Target, a DsrE family protein from unclassified Candidatus Bathyarchaeota: MEKNILVIIKSSPVTNLNYYEALRTAAGLWDHMVTVLWIGKGVHGAVDNIDKSLTDRFLTDLPELDIDLFVETESLFSSGFDEEDLIESVELADSYKVLELIGEAEVTLVY

Starting binder, a nanobody numbered sequentially along its chain: QVQLQESGGGLVQPGGSLRLSCAASGTTFENNLLGWYRQAPGKERELVASIIGEDIRAYAESVEGRFTISRDNVKNTLYLQMNSLKPEDTAMYYCRDHQEGSWGQGTQVTVSS

This is the structural model for those sequences.
């Protein structure tokens, strides 16, 4: 049975490997309906920069697995980034979209 | 066994305020994804506010600016401060721990003149 799974990434990729594990877990659940949401300090993982060598392949591969990628808008802007800084496949999610994702998820994993 | 108990509901006039509480046993709320839902007569249960960790909060458009979700990890309690209440806020309010999948029993909020 296919489930709605939400993977929330709130931890900074600079401070631990949870970011890598979150993306690997999302890819491993490809036979479900998986959504990834970057929020809080996690938004650094959703922006395009030179320090993503460990995760660039996942970020390229996840959309090909029909895994939707979102970043929470206020967290992104509060961290000093804008829409132009996002990895191409990542969409903005305002507060209402975030609440929708949480409410529709049958399983939620928080990293 | 996880148990959630809501309290703080009641009858209030339009424009009034209430503070709902949700106390947990059998689990620790710390770092969990928590939410407040409501169900009005004849409607589906809807998520109105959610909190992720300590600082990250999301609200439905219908309540944004009027409701505030918060958490006290020492007391293991989730709160919903409801201000500027309207008749359309009348509903049974439930708390939920999304990672445990648990629901409370609900507390009734009635906004009527």

The site was a largely hydrophobic surface, formed by Tyr96, Leu99 and Ile102 on a target helix and by Ile39 and Thr108 on nearby strands. Binder Leu33 in CDR1 lay against target Ile102 and Thr108. In CDR2, Ile52, Ile56 and Ala58 met target Ile102, Ile39 and Leu99 respectively, and His98 in CDR3 also reached Ile102. From the framework, Leu47 covered target Leu99 and Ile102, while Glu61 and Glu64 rested on Tyr96, the latter with a hydrogen bond. All structures and binding effects described here were computed rather than measured.

The first candidate carried Ile52→Val and Tyr59→Gln, substitutions that greatly reduced predicted affinity. No reliable pose emerged. Valine shortened the side chain that had met target Ile102, and glutamine replaced a CDR2 ring that only grazed the target helix. Either could have been responsible. The starting design remained the template, the best design so far and the basis for further mutations.

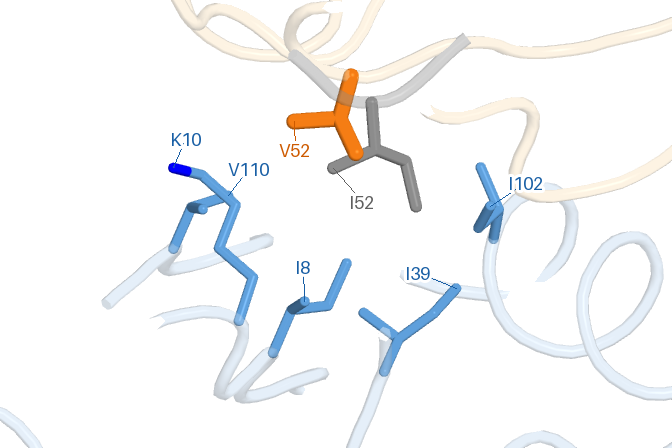
Ile52→Val overlaid on the earlier pose near target Ile39 and Ile102, with the old side chain gray, the new one orange and target residues blue. Throughout, dashed lines are the polar contacts of just the one model drawn; the description keeps to bonds found in a majority of the models.

What Ile52→Thr and Ile56→Leu did together was cut predicted binding sharply. The binder could not be placed with confidence. Threonine put a hydroxyl where isoleucine had offered only hydrocarbon to target Ile102, which seemed a likelier cause than the change of branching beside target Ile39.

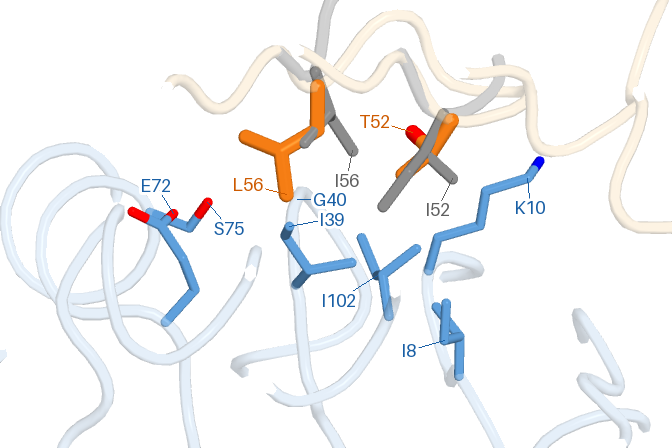
Ile52→Thr and Ile56→Leu overlaid on the earlier pose, with target Ile39, Gly40 and Ile102.

With Ala58→Phe, the target was predicted to be held more tightly. Alanine had reached only target Leu99, whereas the ring lay against Glu72, Ser95 and Val98, probably filling space left open beside the helix. Binder Ile52 also changed partners, leaving target Ile102 and picking up Lys10 and Val110. This candidate became the template.

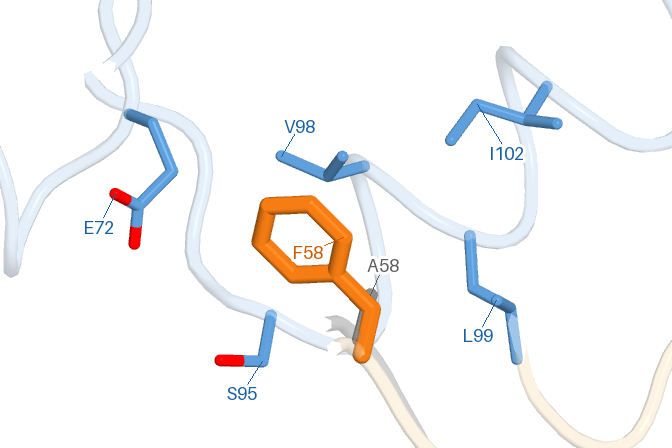
Ala58→Phe with target Glu72, Ser95, Val98 and Leu99.

The variant with Ile52→Tyr and Gln99→Leu lost much of its predicted affinity. In the template, binder Ile52 nestled among target Ile8, Lys10, Ile39 and Val110, and binder Gln99 in CDR3 leaned on Val110. The variant had no dependable pose. A tyrosine may have been too large for that cluster, although its effect could not be separated from the leucine's.

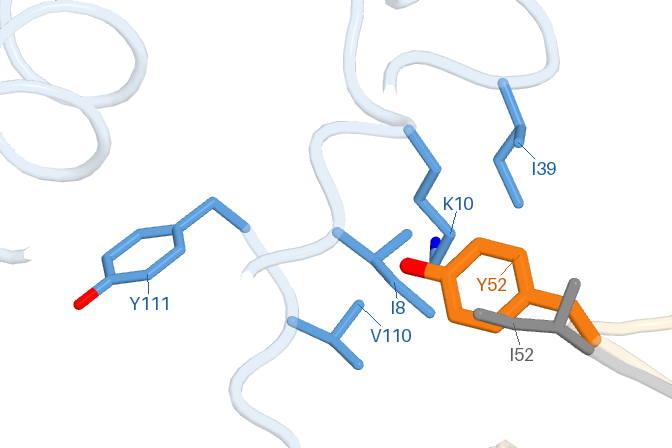
Ile52→Tyr overlaid on the earlier pose, among target Ile8, Lys10, Ile39 and Val110.

Phe58→Asp and Arg96→Asp, within the binding loops, strongly disfavored modelled binding. Asp58 still touched the helix and formed a hydrogen bond to target Ser95, but it brought a negative charge close to target Glu72. Repulsion and the loss of the ring plausibly outweighed the new bond. In CDR3, Arg96 had only brushed target Ala105 and Glu106, and Asp96 made no consistent contact, though reversing a charge near that glutamate may also have hurt.

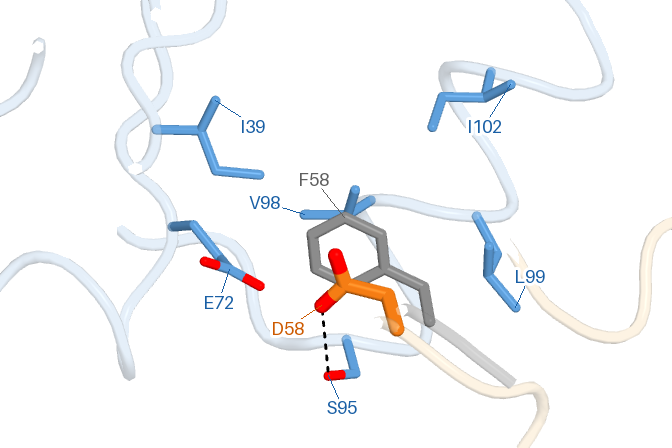
Phe58→Asp with target Glu72, Ser95, Val98 and Leu99.

The His98→Asn and Gln99→Glu substitutions in CDR3 enhanced predicted affinity. Binder His98 had rested on target Ile102, while the smaller asparagine only skimmed Ile102 and Thr108. Glu99 met target Val110 as glutamine had. These contacts did not explain the gain, and this comparison could not credit either mutation alone. Both joined Phe58 in the template.

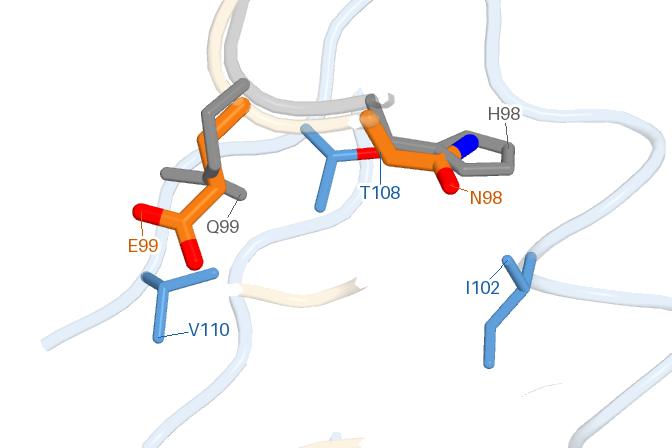
His98→Asn and Gln99→Glu with target Ile102, Thr108 and Val110.

What Ile56→Glu and the reversion Glu99→Gln did, basically, was leave predicted binding as it was. Binder Ile56 by now only grazed target Gly40, and glutamate made similarly faint contact with Ile39, Gly40 and Ser75. Gln99 stayed on target Val110. Unless the two effects cancelled, position 56 was tolerant, and the preceding gain may have owed more to Asn98 than to Glu99. The template was kept.

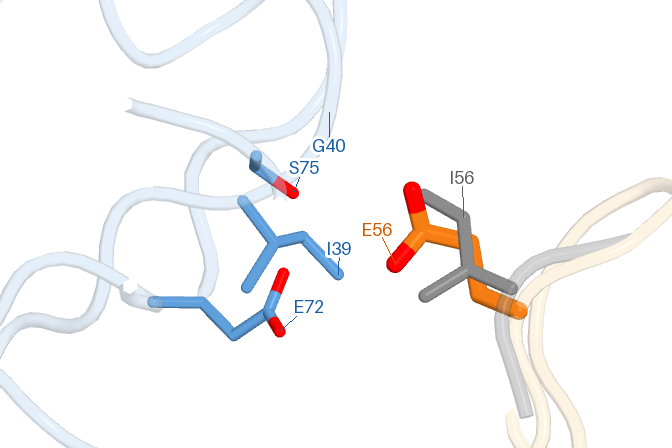
Ile56→Glu with target Ile39, Gly40 and Ser75.

Had Leu33→Tyr been adopted, the target would have been held far more weakly, according to the prediction. Leucine had fitted against target Ile102 and Thr108, where helix and strand lay side by side. With tyrosine no convincing complex formed, suggesting that there was too little room for a long, rigid ring.

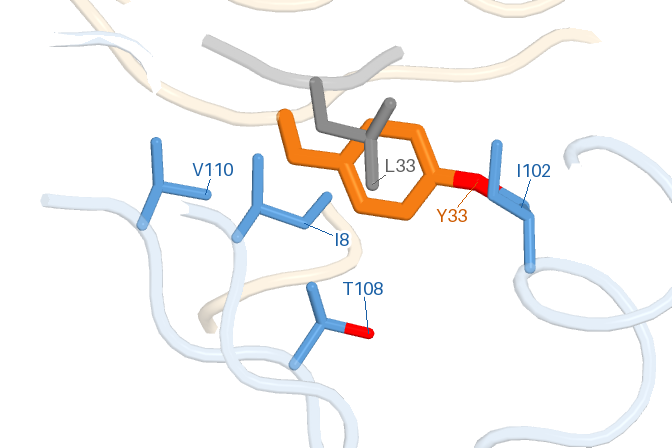
Leu33→Tyr with target Ile8, Ile102, Thr108 and Val110.

The candidate combining Phe58→Thr and Glu99→Met suffered a large loss of computed affinity. Threonine retained target Val98 and Leu99 but no longer reached Glu72 or Ser95, while methionine preserved the contact with target Val110. Binder Ile52 slipped from target Lys10 and Val110 back to Ile102, and binder Ile56 returned to Ile39. The resemblance to the starting interface pointed to the missing ring as the likelier cause.

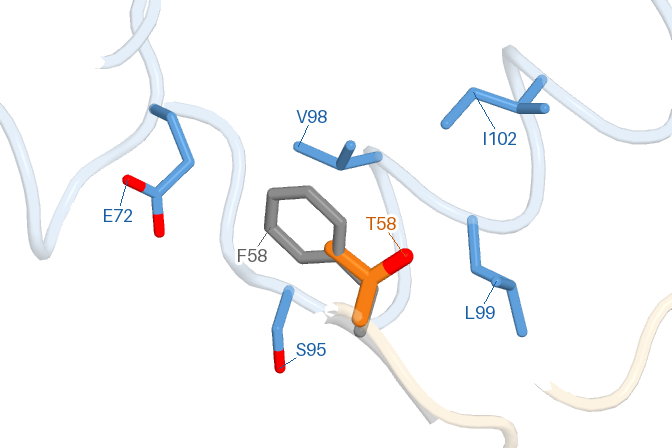
Phe58→Thr with target Glu72, Ser95, Val98 and Leu99.

Within the binding region, Leu33→Trp and Phe58→Gln weighed heavily against predicted binding. Neither new side chain could be located reliably on the target. Tryptophan added bulk where leucine had met target Ile102 and Thr108, and glutamine took the aromatic surface away from the helix, so crowding and lost packing were both possible.

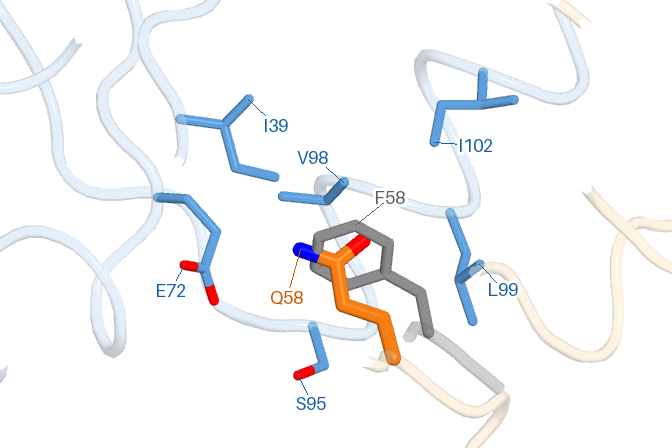
Phe58→Gln with target Glu72, Ser95, Val98 and Leu99.

The Leu33→Gln substitution lowered predicted affinity by a wide margin. In place of leucine's nonpolar contacts, glutamine formed hydrogen bonds to target Thr108 and the backbone of Ile102. The pose shifted, and among other new contacts binder Tyr37 bonded to the backbone of target Gly103, but binder Ile52 lost target Ile8, Lys10 and Ile39. The added hydrogen bonds apparently did not repay the packing given up.

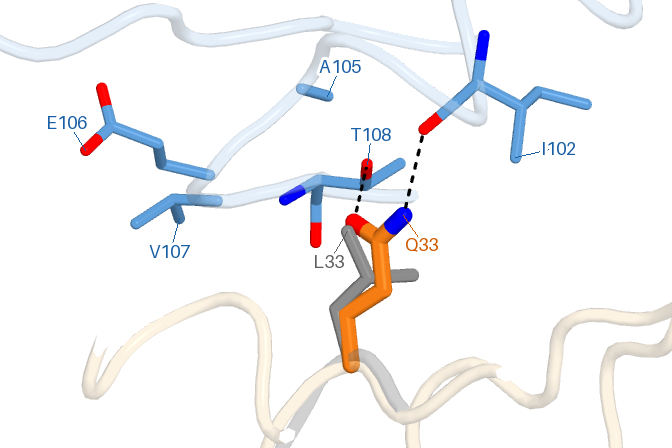
Leu33→Gln with the old binder overlaid on the new pose, near target Ile102 and Thr108.

The effect of Tyr59→Leu was to weaken modelled binding severely. Tyrosine had made only glancing contact with target Tyr96 and Leu99, yet the leucine variant had no trustworthy pose. Direct contacts did not account for so large a loss. The ring may instead have supported the binder's own structure next to Phe58.

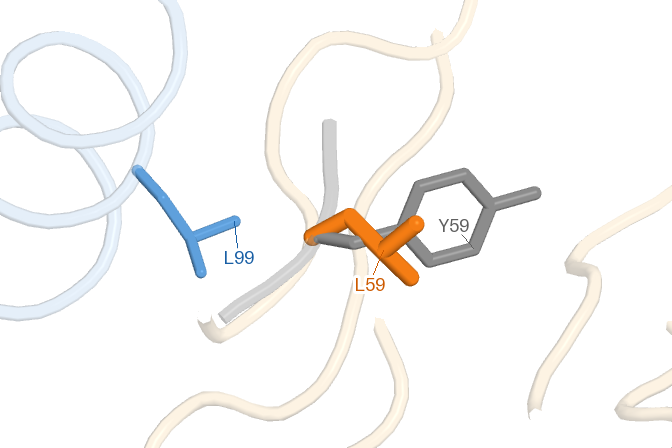
Tyr59→Leu overlaid on the earlier pose, beside target Leu99.

With Phe58→Ile in place, the target was expected to be held more weakly. Isoleucine kept target Ser95, Val98 and Leu99 but fell short of Glu72. Binder Ile52 gave up target Lys10 and Val110, which binder Asn32 picked up, and binder Leu47 lost target Gly103. The loss was plain, though milder than in the candidates with a polar residue at 58. Hydrophobicity seemed to supply part of what the position needed, and the ring's reach the rest.

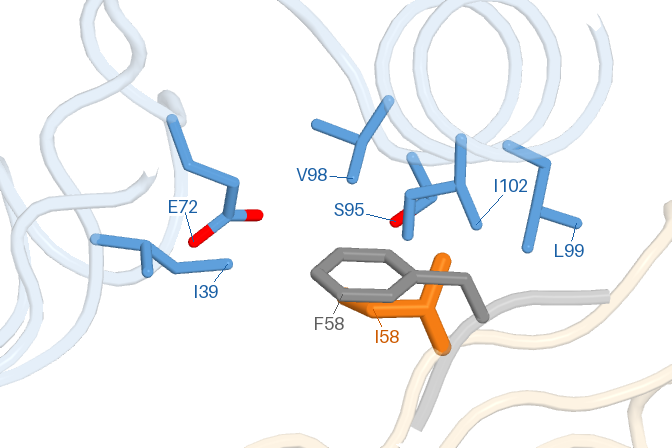
Phe58→Ile with target Glu72, Ser95, Val98 and Leu99.

The variant carrying Leu33→Trp alone lost a great deal of predicted affinity. Leucine's fit against target Ile102 and Thr108 gave way to an uncertain pose, as it had with tyrosine, again suggesting crowding. Tryptophan could thus account for the earlier loss in its pairing with Phe58→Gln, leaving the effect of that glutamine unknown.

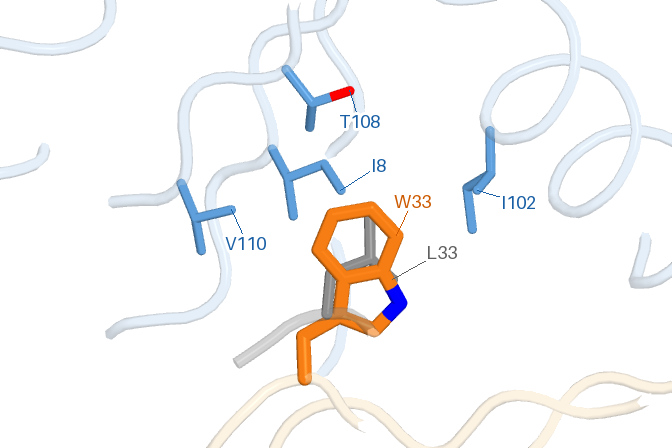
Leu33→Trp with target Ile8, Ile102, Thr108 and Val110.

Ile56→Leu and Tyr59→Phe, both within CDR2, had a roughly neutral influence on predicted binding. Leu56 settled against target Ile39, where isoleucine had only skimmed Gly40, and Phe59 brushed target Tyr96 and Leu99 just as tyrosine had. Set beside Tyr59→Leu, this suggested that position 59 needed its ring but could spare the hydroxyl. Neither mutation was carried forward.

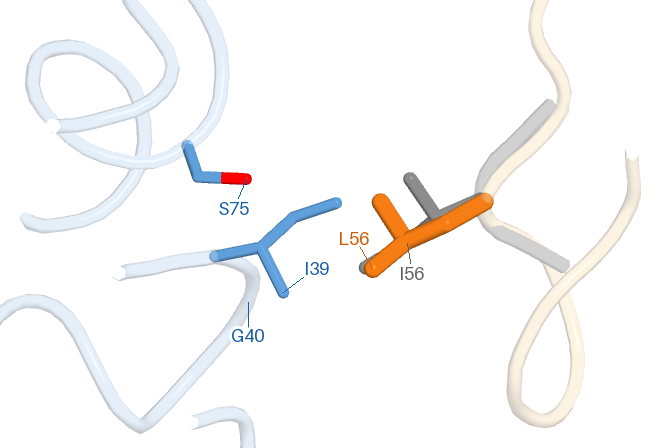
Ile56→Leu with target Ile39, Gly40 and Ser75.

The Ser50→Asp substitution reduced computed affinity drastically. This small CDR2 residue had lightly touched target Leu99 and Ile102, and with aspartate the binder found no well-defined position. A carboxylate facing those hydrophobic side chains would probably have had to shed water without gaining a charged partner.

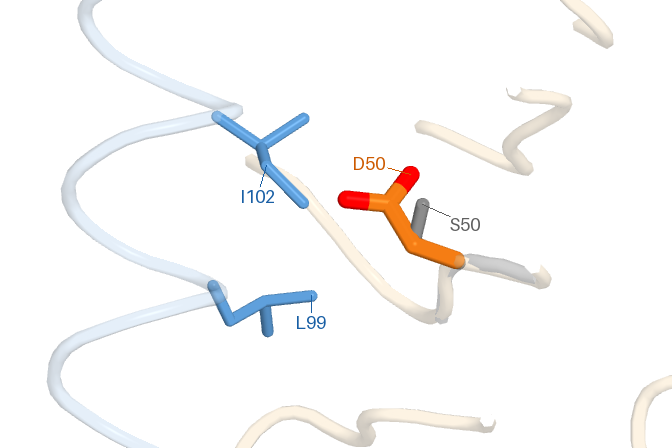
Ser50→Asp overlaid on the earlier pose, near target Leu99 and Ile102.

The best design carried Ala58→Phe, His98→Asn and Gln99→Glu. It was predicted to bind far better than the starting nanobody, and its interface was modelled with confidence.

Final sequence: QVQLQESGGGLVQPGGSLRLSCAASGTTFENNLLGWYRQAPGKERELVASIIGEDIRFYAESVEGRFTISRDNVKNTLYLQMNSLKPEDTAMYYCRDNEEGSWGQGTQVTVSS

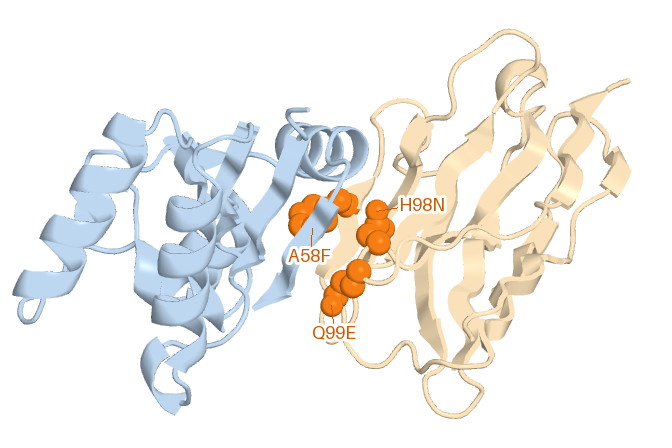
The whole final complex, with the target pale blue, the binder pale orange and the mutated side chains Phe58, Asn98 and Glu99 as orange spheres.

The predictions favored closely fitted hydrophobic side chains at three binder positions. Position 58 did best with phenylalanine, spanning target Glu72, Ser95, Val98 and Leu99. Position 33 did best with leucine, against target Ile102 and Thr108. Position 52 appeared to prefer isoleucine among target Ile8, Lys10, Ile39 and Val110, although it was never mutated alone. Framework Leu47 on the target helix and Glu61 and Glu64 on target Tyr96 completed the interface, but were never varied.

Around that core, the predictions favored an aromatic ring at binder position 59, the small neutral serine at 50, and Asn98 with either glutamate or glutamine at 99, while position 56 seemed the most open to change. They disfavored large rings or a polar amide at 33, smaller or polar replacements for Phe58, and hydrogen bonds gained at the expense of packing. They also argued against negative charge facing target Leu99 and Ile102 and, less certainly, beside target Glu72.